# A nanobody against a putative pre-16S rRNA nuclease

A phenylalanine stood out at this binding site, lying on a β-strand with helices rich in glutamate nearby. It belonged to the target, a putative pre-16S rRNA nuclease from the Parcubacteria group, and the binder was a nanobody (VHH). All structures and binding effects described here were computed, not measured.

Target sequence: MVILGLDYGDRYVGVALTDPDGEFTYRFGTIDQKRDDVLEEVQILIEEESVKKIVVGMPQGLRANETEQTQKTRAFVERLREEFGDTIELAEQTEIFSSAEARRIIEEEGGRKEEEHAEAARLVLESYIKKEIIKK

Starting nanobody: QVQLQESGGGLVQPGGSLRLSCIASGRTDSINNMGWFRQVPGKERTFVSGIEWGSGSTYYVNSVKGRFTISRDRAKNTVYLQMNSLKPEDTAVYYCAARLLGTVRSYWGQGTQVTVSS

In silico complex, binder last:
Amino acid sequence: MVILGLDYGDRYVGVALTDPDGEFTYRFGTIDQKRDDVLEEVQILIEEESVKKIVVGMPQGLRANETEQTQKTRAFVERLREEFGDTIELAEQTEIFSSAEARRIIEEEGGRKEEEHAEAARLVLESYIKKEIIKK
Amino acid sequence: QVQLQESGGGLVQPGGSLRLSCIASGRTDSINNMGWFRQVPGKERTFVSGIEWGSGSTYYVNSVKGRFTISRDRAKNTVYLQMNSLKPEDTAVYYCAARLLGTVRSYWGQGTQVTVSS
Repeated sequence: MVILGLDYGDRYVGVALTDPDGEFTYRFGTIDQKRDDVLEEVQILIEEESVKKIVVGMPQGLRANETEQTQKTRAFVERLREEFGDTIELAEQTEIFSSAEARRIIEEEGGRKEEEHAEAARLVLESYIKKEIIKK
Repeated sequence: QVQLQESGGGLVQPGGSLRLSCIASGRTDSINNMGWFRQVPGKERTFVSGIEWGSGSTYYVNSVKGRFTISRDRAKNTVYLQMNSLKPEDTAVYYCAARLLGTVRSYWGQGTQVTVSS
């Protein structure tokens, strides 16, 4: 099955996908929320890529006030559930330093900021898949 | 906003090689990534290979790793797919795709037929 990975932020949403067999993950792109509605873009991805599951990275905060991004991300997940929850399975993947790790990777490759968001989504998706394999 | 033109398809024997090209025109200064997909009649279009326009990082589906090589020439706004050790199961219409910065919507070429047959 194709799984969609999302790295939600205030302006940019990073996007990664699995192959149809769920064996590898790849960066797909980034949604600029100042230009496009994120739910509309996710709907297009679901249809065009035959997505069956969405995994959203959940920022790991150790303090309540550090969870502002976590609260925004949970609100986003609730919007996804309201719009797609009848047909798409939703999961959350706790992320620790995924954005910092993605930045390091992209800087070593000489890449652009756009690639950082998508790489963060890919790392979230990769972590999710590894956990699901271990559970079996 | 971006137009894509594929070329390089054709008929080849198993074990042979082909090189696909895709030239982008229009808003090429905003290209984020490009790639190749393929479609067999009666099936959905599937990912083959992709390349990040900035970093040059490459991706391949497992069935083509080691046989196909994607590359880019940013000066010519062109992406290439070198296909070696071709197999009958590689027979498909190959589509070039591009995605621009700030969106996940894809722009598609018209497709080029690759046929691998003995």

Residues are numbered sequentially along each chain, without an antibody numbering scheme, and belong to the binder unless marked as the target's.

In the starting model, CDR3 ran along the strand carrying that phenylalanine, target F28, with V104 nestled among target V15, F28, G29, T30, I31 and L45. CDR2 faced target Y26, R27, E109 and E115, while CDR1 reached target F28 and R112. Each variant was built on the best design so far and compared with it.

## E52->Q/G54->A

Both changes lay in CDR2. E52 rested against target R27 and E115, close to the latter's negative charge, and G54 only grazed target R112 and E115. With E52->Q/G54->A, the binder was predicted to hold the target more tightly, and both changes were carried forward.

Q52 hydrogen-bonded to the backbone and side chain of target R27, and A54 met target G111. Glutamine has the reach of glutamate without its charge, so relief of repulsion was a plausible reason, although neither change was tested alone.

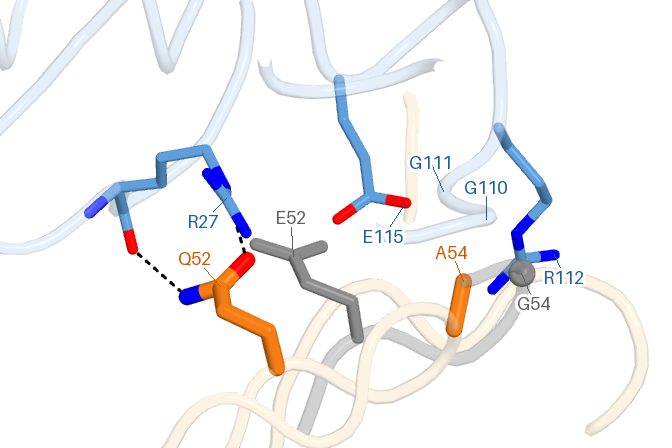
E52->Q/G54->A beside target R27, G111, R112 and E115, with old side chains in gray, new ones in orange and target residues in blue. Here and below, any dashes link polar atoms that lie close in one sampled model; the text follows the consensus of the predictions, so the two can differ.

## R99->K/G102->A

In CDR3, R99 lay against target F28, and the backbone of G102 hydrogen-bonded to target R35. R99->K/G102->A was a large predicted regression from the best design so far and was discarded.

The variant could not be placed reliably on the target. Lysine lacks the flat guanidinium group that can lie over an aromatic ring, and alanine restricts the backbone more than glycine, so either change may have contributed.

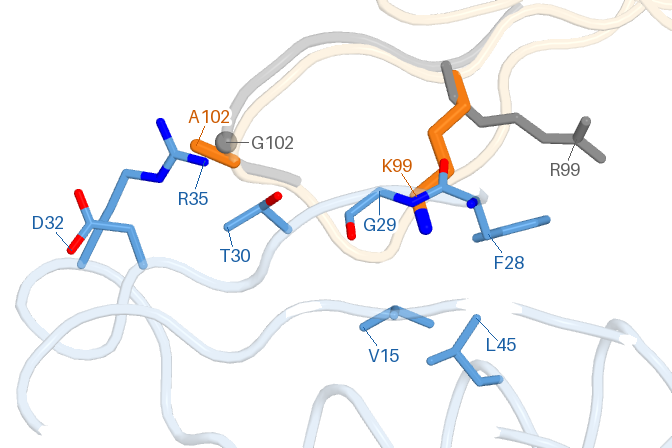
R99->K/G102->A laid onto the earlier design's pose, near target F28, T30, D32 and R35.

## R99->I/R105->F

This variant replaced two CDR3 arginines. R99 touched target F28, while R105 formed a salt bridge with target E41 and leaned on target I44. Incorporating R99->I/R105->F was expected to reduce affinity sharply, so both arginines stayed.

No dependable binding geometry emerged. Phenylalanine cannot form a salt bridge, and removing positive charges beside an acidic helix probably cost more than nonpolar surface could repay.

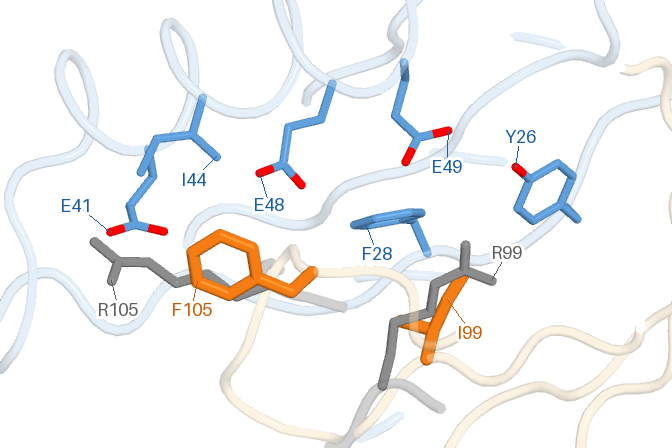
R99->I/R105->F with target F28, E41, I44 and E49.

## I31->D/A54->H

I31 in CDR1 bonded through its backbone to target R112, and A54 in CDR2 sat against target G111. Given I31->D/A54->H, predicted binding dropped steeply, and the pair was set aside.

The modelled complex was too uncertain to show new contacts. Histidine may have crowded the target loop, or aspartate may have unsettled CDR1.

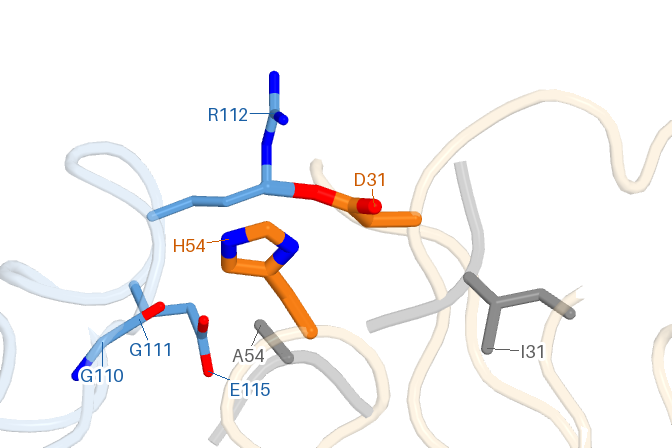
I31->D/A54->H with target G110, G111, R112 and E115.

## S55->R/G102->I

S55 in CDR2 hydrogen-bonded to target R27 and E109, and G102 made its backbone bond to target R35. The prediction for S55->R/G102->I, in short, was likely worse binding, and neither change was kept.

The binder's position was left unresolved. Arginine could in principle pair with target E109, but it would also bring bulk and positive charge near target R27. Isoleucine may separately have strained CDR3.

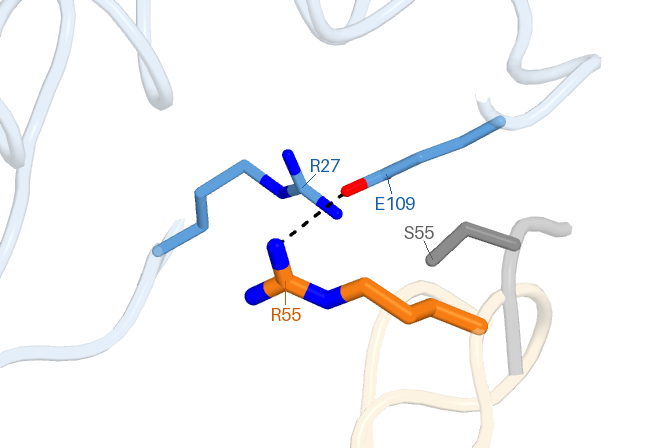
S55->R with target R27 and E109.

## L101->T

L101 in CDR3 rested on target R112 and E114. The L101->T variant kept about the same computed affinity, so leucine stayed.

T101 touched target R112, E114 and E115 and hydrogen-bonded to target E114, while A54 lost contact with target G111. The gains may have been offset by that loss or by the cost of stripping water from a hydroxyl group.

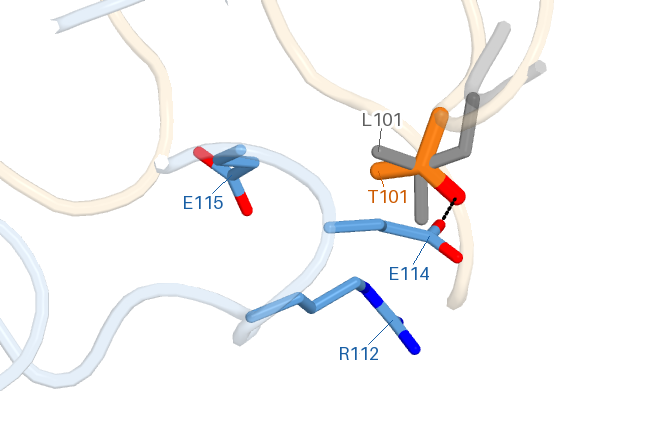
L101->T with target R112, E114 and E115.

## Y59->W

Y59 in CDR2 lay against target Y26. With Y59->W, the nanobody was predicted to bind more tightly, and this became the best design so far.

W59 covered both target F24 and Y26, suggesting that the larger ring suited this aromatic patch. Contacts also shifted elsewhere. N32 bonded to the backbone of target F28, N33 moved from there to the backbone of target R27, and the N62 backbone bonded to target D21. A54 drew away from target G111, and L101 from target E114, so the effect may not have been purely local.

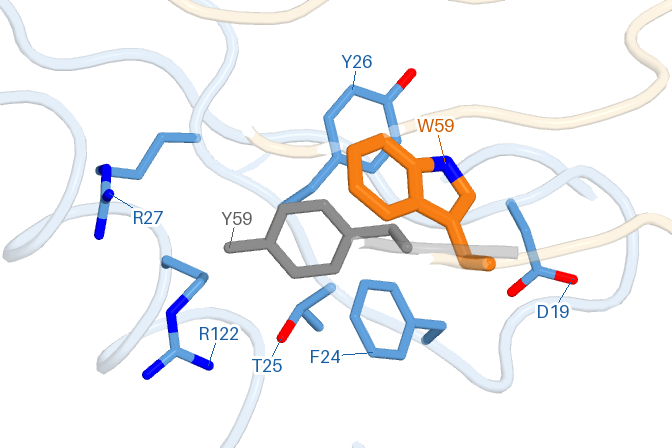
Y59->W with target F24, T25, Y26 and R27.

## T103->V

T103 in CDR3 was hydrogen-bonded to target T30, backbone to backbone. T103->V was computed to be a major regression from the best design so far and was rejected.

No trustworthy complex was obtained. Valine has nearly the shape of threonine and the same backbone, so the earlier contact did not explain the result. A polar side chain here may help the loop hold its shape or face water.

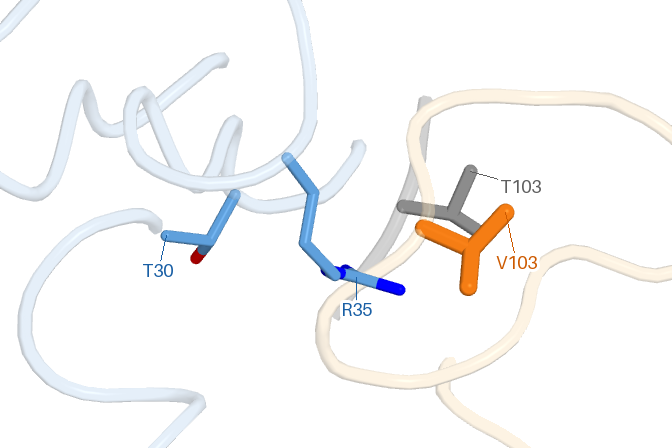
T103->V with target T30 and R35.

## N33->S/S57->R

N33 in CDR1 bonded to the backbone of target R27, while S57 in CDR2 only brushed target F24. Incorporating N33->S/S57->R was predicted to reduce affinity greatly, and both changes were dropped.

The model did not settle on a reliable arrangement. Serine may have been too short to reach the strand, or arginine too large for the space beside the aromatic patch.

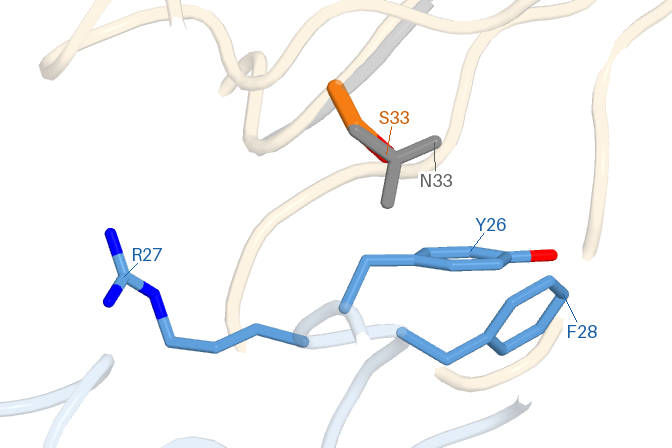
N33->S laid onto the earlier design's pose, near target Y26, R27 and F28.

## W59->Y/G102->P

W59 spanned target F24 and Y26, and the G102 backbone bonded to target R35. Modelled binding, given W59->Y/G102->P, fell a long way, and the best design so far was unchanged.

Y59 touched target Y26 but not F24, and P102 lay against target D32 and R35 without the hydrogen bond. L101 lost target R112 and E115, although Q52 and S55 gained bonds to target R27. Both the smaller ring and proline's rigid backbone were plausible causes.

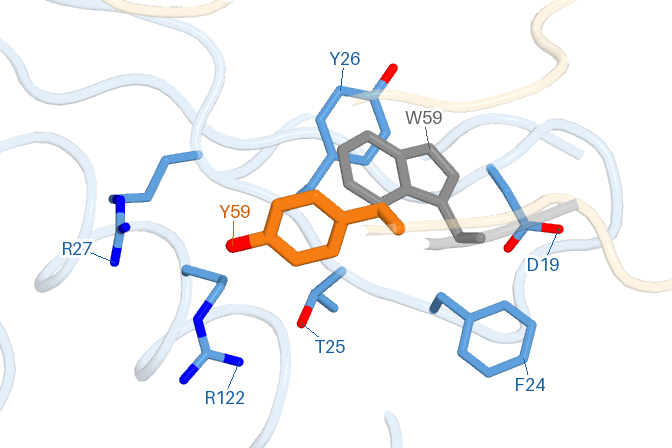
W59->Y with target F24, T25, Y26 and R27.

## S30->N

S30 in CDR1 made only glancing contact with target R112. In brief, S30->N was predicted to make little or no difference, and serine was retained.

N30 was just as marginal a neighbour of target R112. This position probably lay too near the rim for a modest polar change to matter.

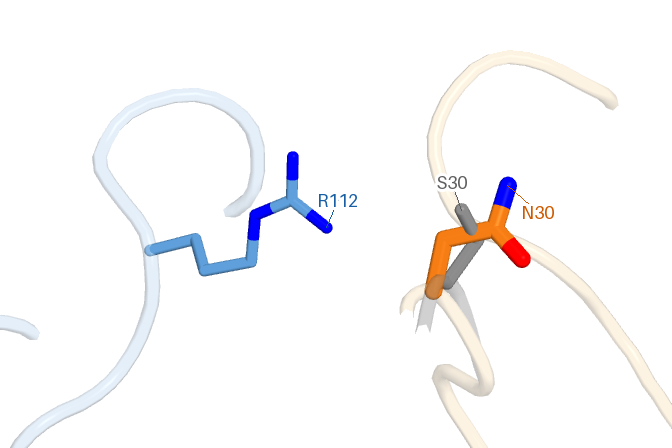
S30->N with target R112.

## L101->V

At this stage L101 lay against target R112 and E115. The L101->V variant gained predicted affinity and became the best design so far.

V101 rested on target E114 and E115. A shorter, branched side chain may have fitted better against the methylene groups of these glutamates. Threonine has a similar shape but had brought no gain, which hinted that nonpolar character mattered too, although it was tried in an earlier design.

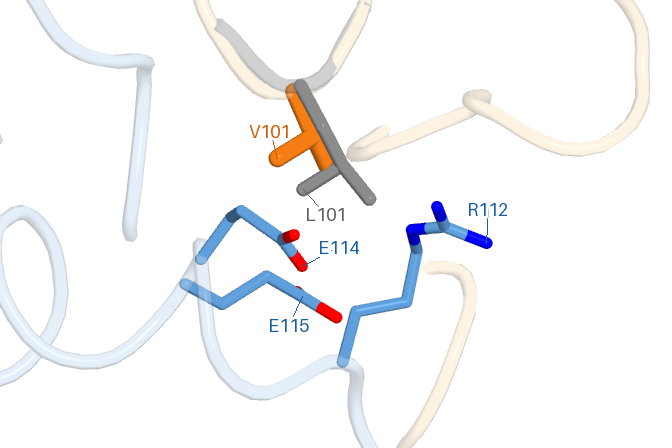
L101->V with target R112, E114 and E115.

## W59->Y

Here W59, which contacted target F24 and Y26, was the only residue changed. With W59->Y, the binder was predicted to hold the target far more loosely, so tryptophan stayed.

Y59 touched target T25 and Y26 but left target F24, and N33 regained its bond to the backbone of target F28. This isolated reversal supported the idea that tryptophan's broad ring covered the aromatic patch better.

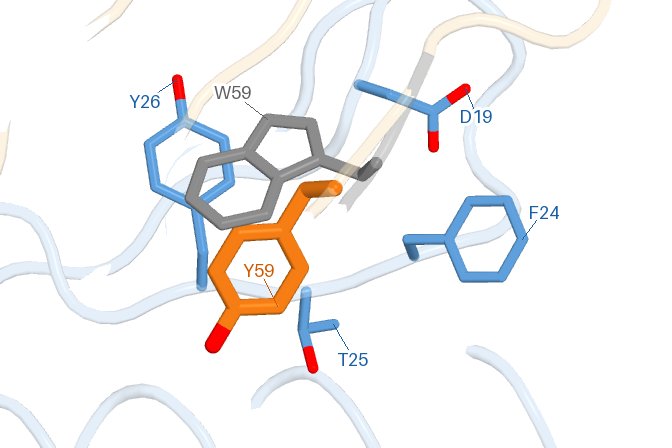
W59->Y with target D19, F24, T25 and Y26.

## A54->S

A54 now only skimmed target R27, E109, G111 and E115. A54->S showed essentially no computed change from the best design so far, and alanine remained.

S54 hydrogen-bonded to target R27 and E109. Such bonds on a polar surface often just replace bonds to water, which could explain why they brought no advantage.

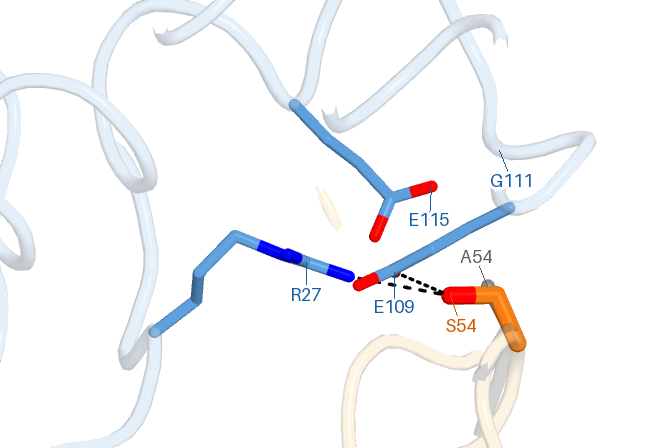
A54->S with target R27, E109, G111 and E115.

## N32->D/G102->N

N32 in CDR1 bonded to the backbone of target F28, and G102 used its own backbone to bond to target R35. Incorporating N32->D/G102->N was expected to weaken binding severely, and the variant was abandoned.

N102 preserved the bond to target R35, but D32 lost its hold on the strand and sat near the like charge of target E115. F47, Q52 and N62 also lost interactions with target P20, R27 and D21, respectively. D32 was the likelier cause, since aspartate lacks asparagine's hydrogen-bond donor, but it was not tested alone.

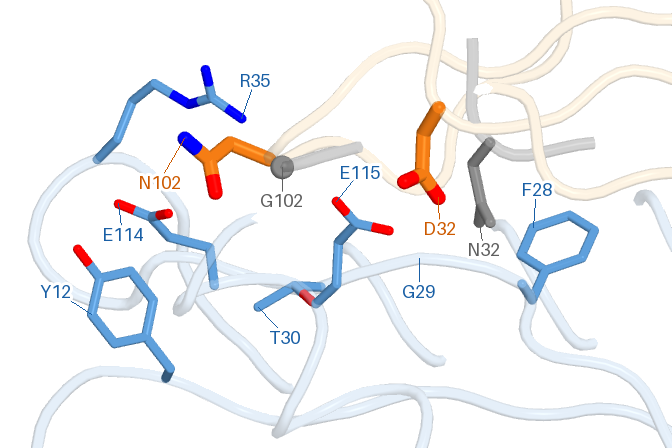
N32->D/G102->N with target F28, T30, R35 and E115.

## G102->D/T103->N

These CDR3 neighbours both bonded through their backbones, G102 to target R35 and T103 to target T30. Given G102->D/T103->N, predicted binding rose, and both changes were carried forward.

D102 and N103 kept those bonds, and the V101 backbone gained a bond to target T30. Aspartate may have complemented the charge of target R35 while asparagine kept position 103 polar, though their contributions could not be separated. Glycine was evidently not essential at 102, despite the earlier losses in pairs that replaced it.

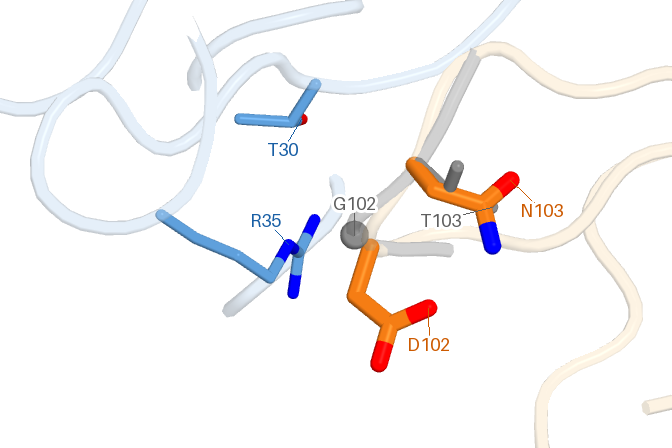
G102->D/T103->N with target T30 and R35.

## W59->Y/N103->S

W59 lay across target F24 and Y26, and N103 paired with the backbone of target T30. The short prediction for W59->Y/N103->S was likely worse binding, and neither change was adopted.

Y59 and S103 kept those same partners, and V101 added contact with target R112, so the contacts did not explain the loss. It agreed with the other results for tyrosine at 59, but serine's share was unknown.

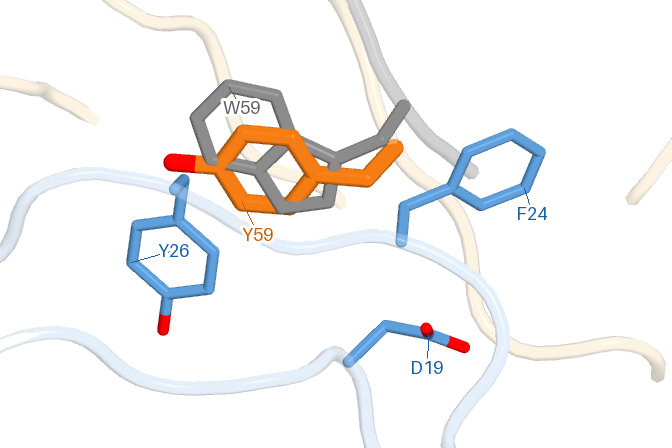
W59->Y with target D19, F24 and Y26.

## The resulting design

The best design overall carried E52->Q/G54->A/Y59->W/L101->V/G102->D/T103->N. It was predicted to bind far better than the starting nanobody, and its interface was modelled with confidence.

Final sequence: QVQLQESGGGLVQPGGSLRLSCIASGRTDSINNMGWFRQVPGKERTFVSGIQWASGSTWYVNSVKGRFTISRDRAKNTVYLQMNSLKPEDTAVYYCAARLVDNVRSYWGQGTQVTVSS

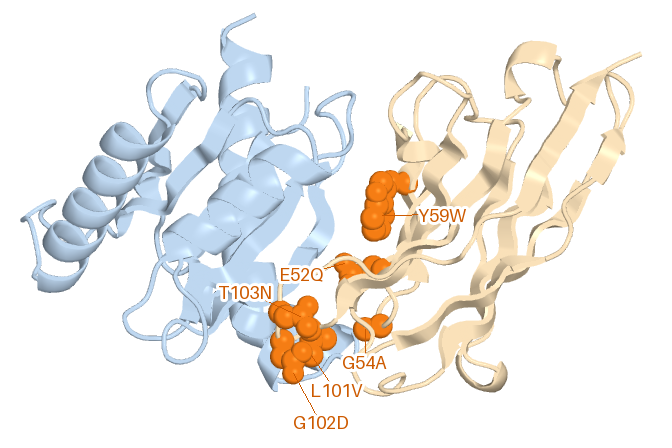
The whole final complex, with the target in pale blue, the binder in pale orange and side chains that differ from the start as orange spheres.

## What this target wants from a binder

The predictions favored a binder that hydrogen-bonded along the target strand from R27 to T30, through the neutral amides of N32, N33 and Q52 and the backbones of V101 and N103. V104, never varied, filled the neighbouring nonpolar patch. R99 lay on target F28 and formed a salt bridge with target E49, while R105 paired with target E41.

The clearest preferences came from single changes: tryptophan at 59 over target F24 and Y26, compact valine at 101, and a polar residue at 103. Glutamine at 52 and aspartate at 102 were each favored as part of a pair. Small polar replacements at 30 and 54 made little difference.

The predictions argued against tyrosine at 59 and valine at 103. Less firmly, because the changes came in pairs, they also disfavored acidic side chains at 32 or 52 near target E115, loss of the CDR3 arginines, bulky residues at 54, 55 or 57, and nonpolar replacements at 102.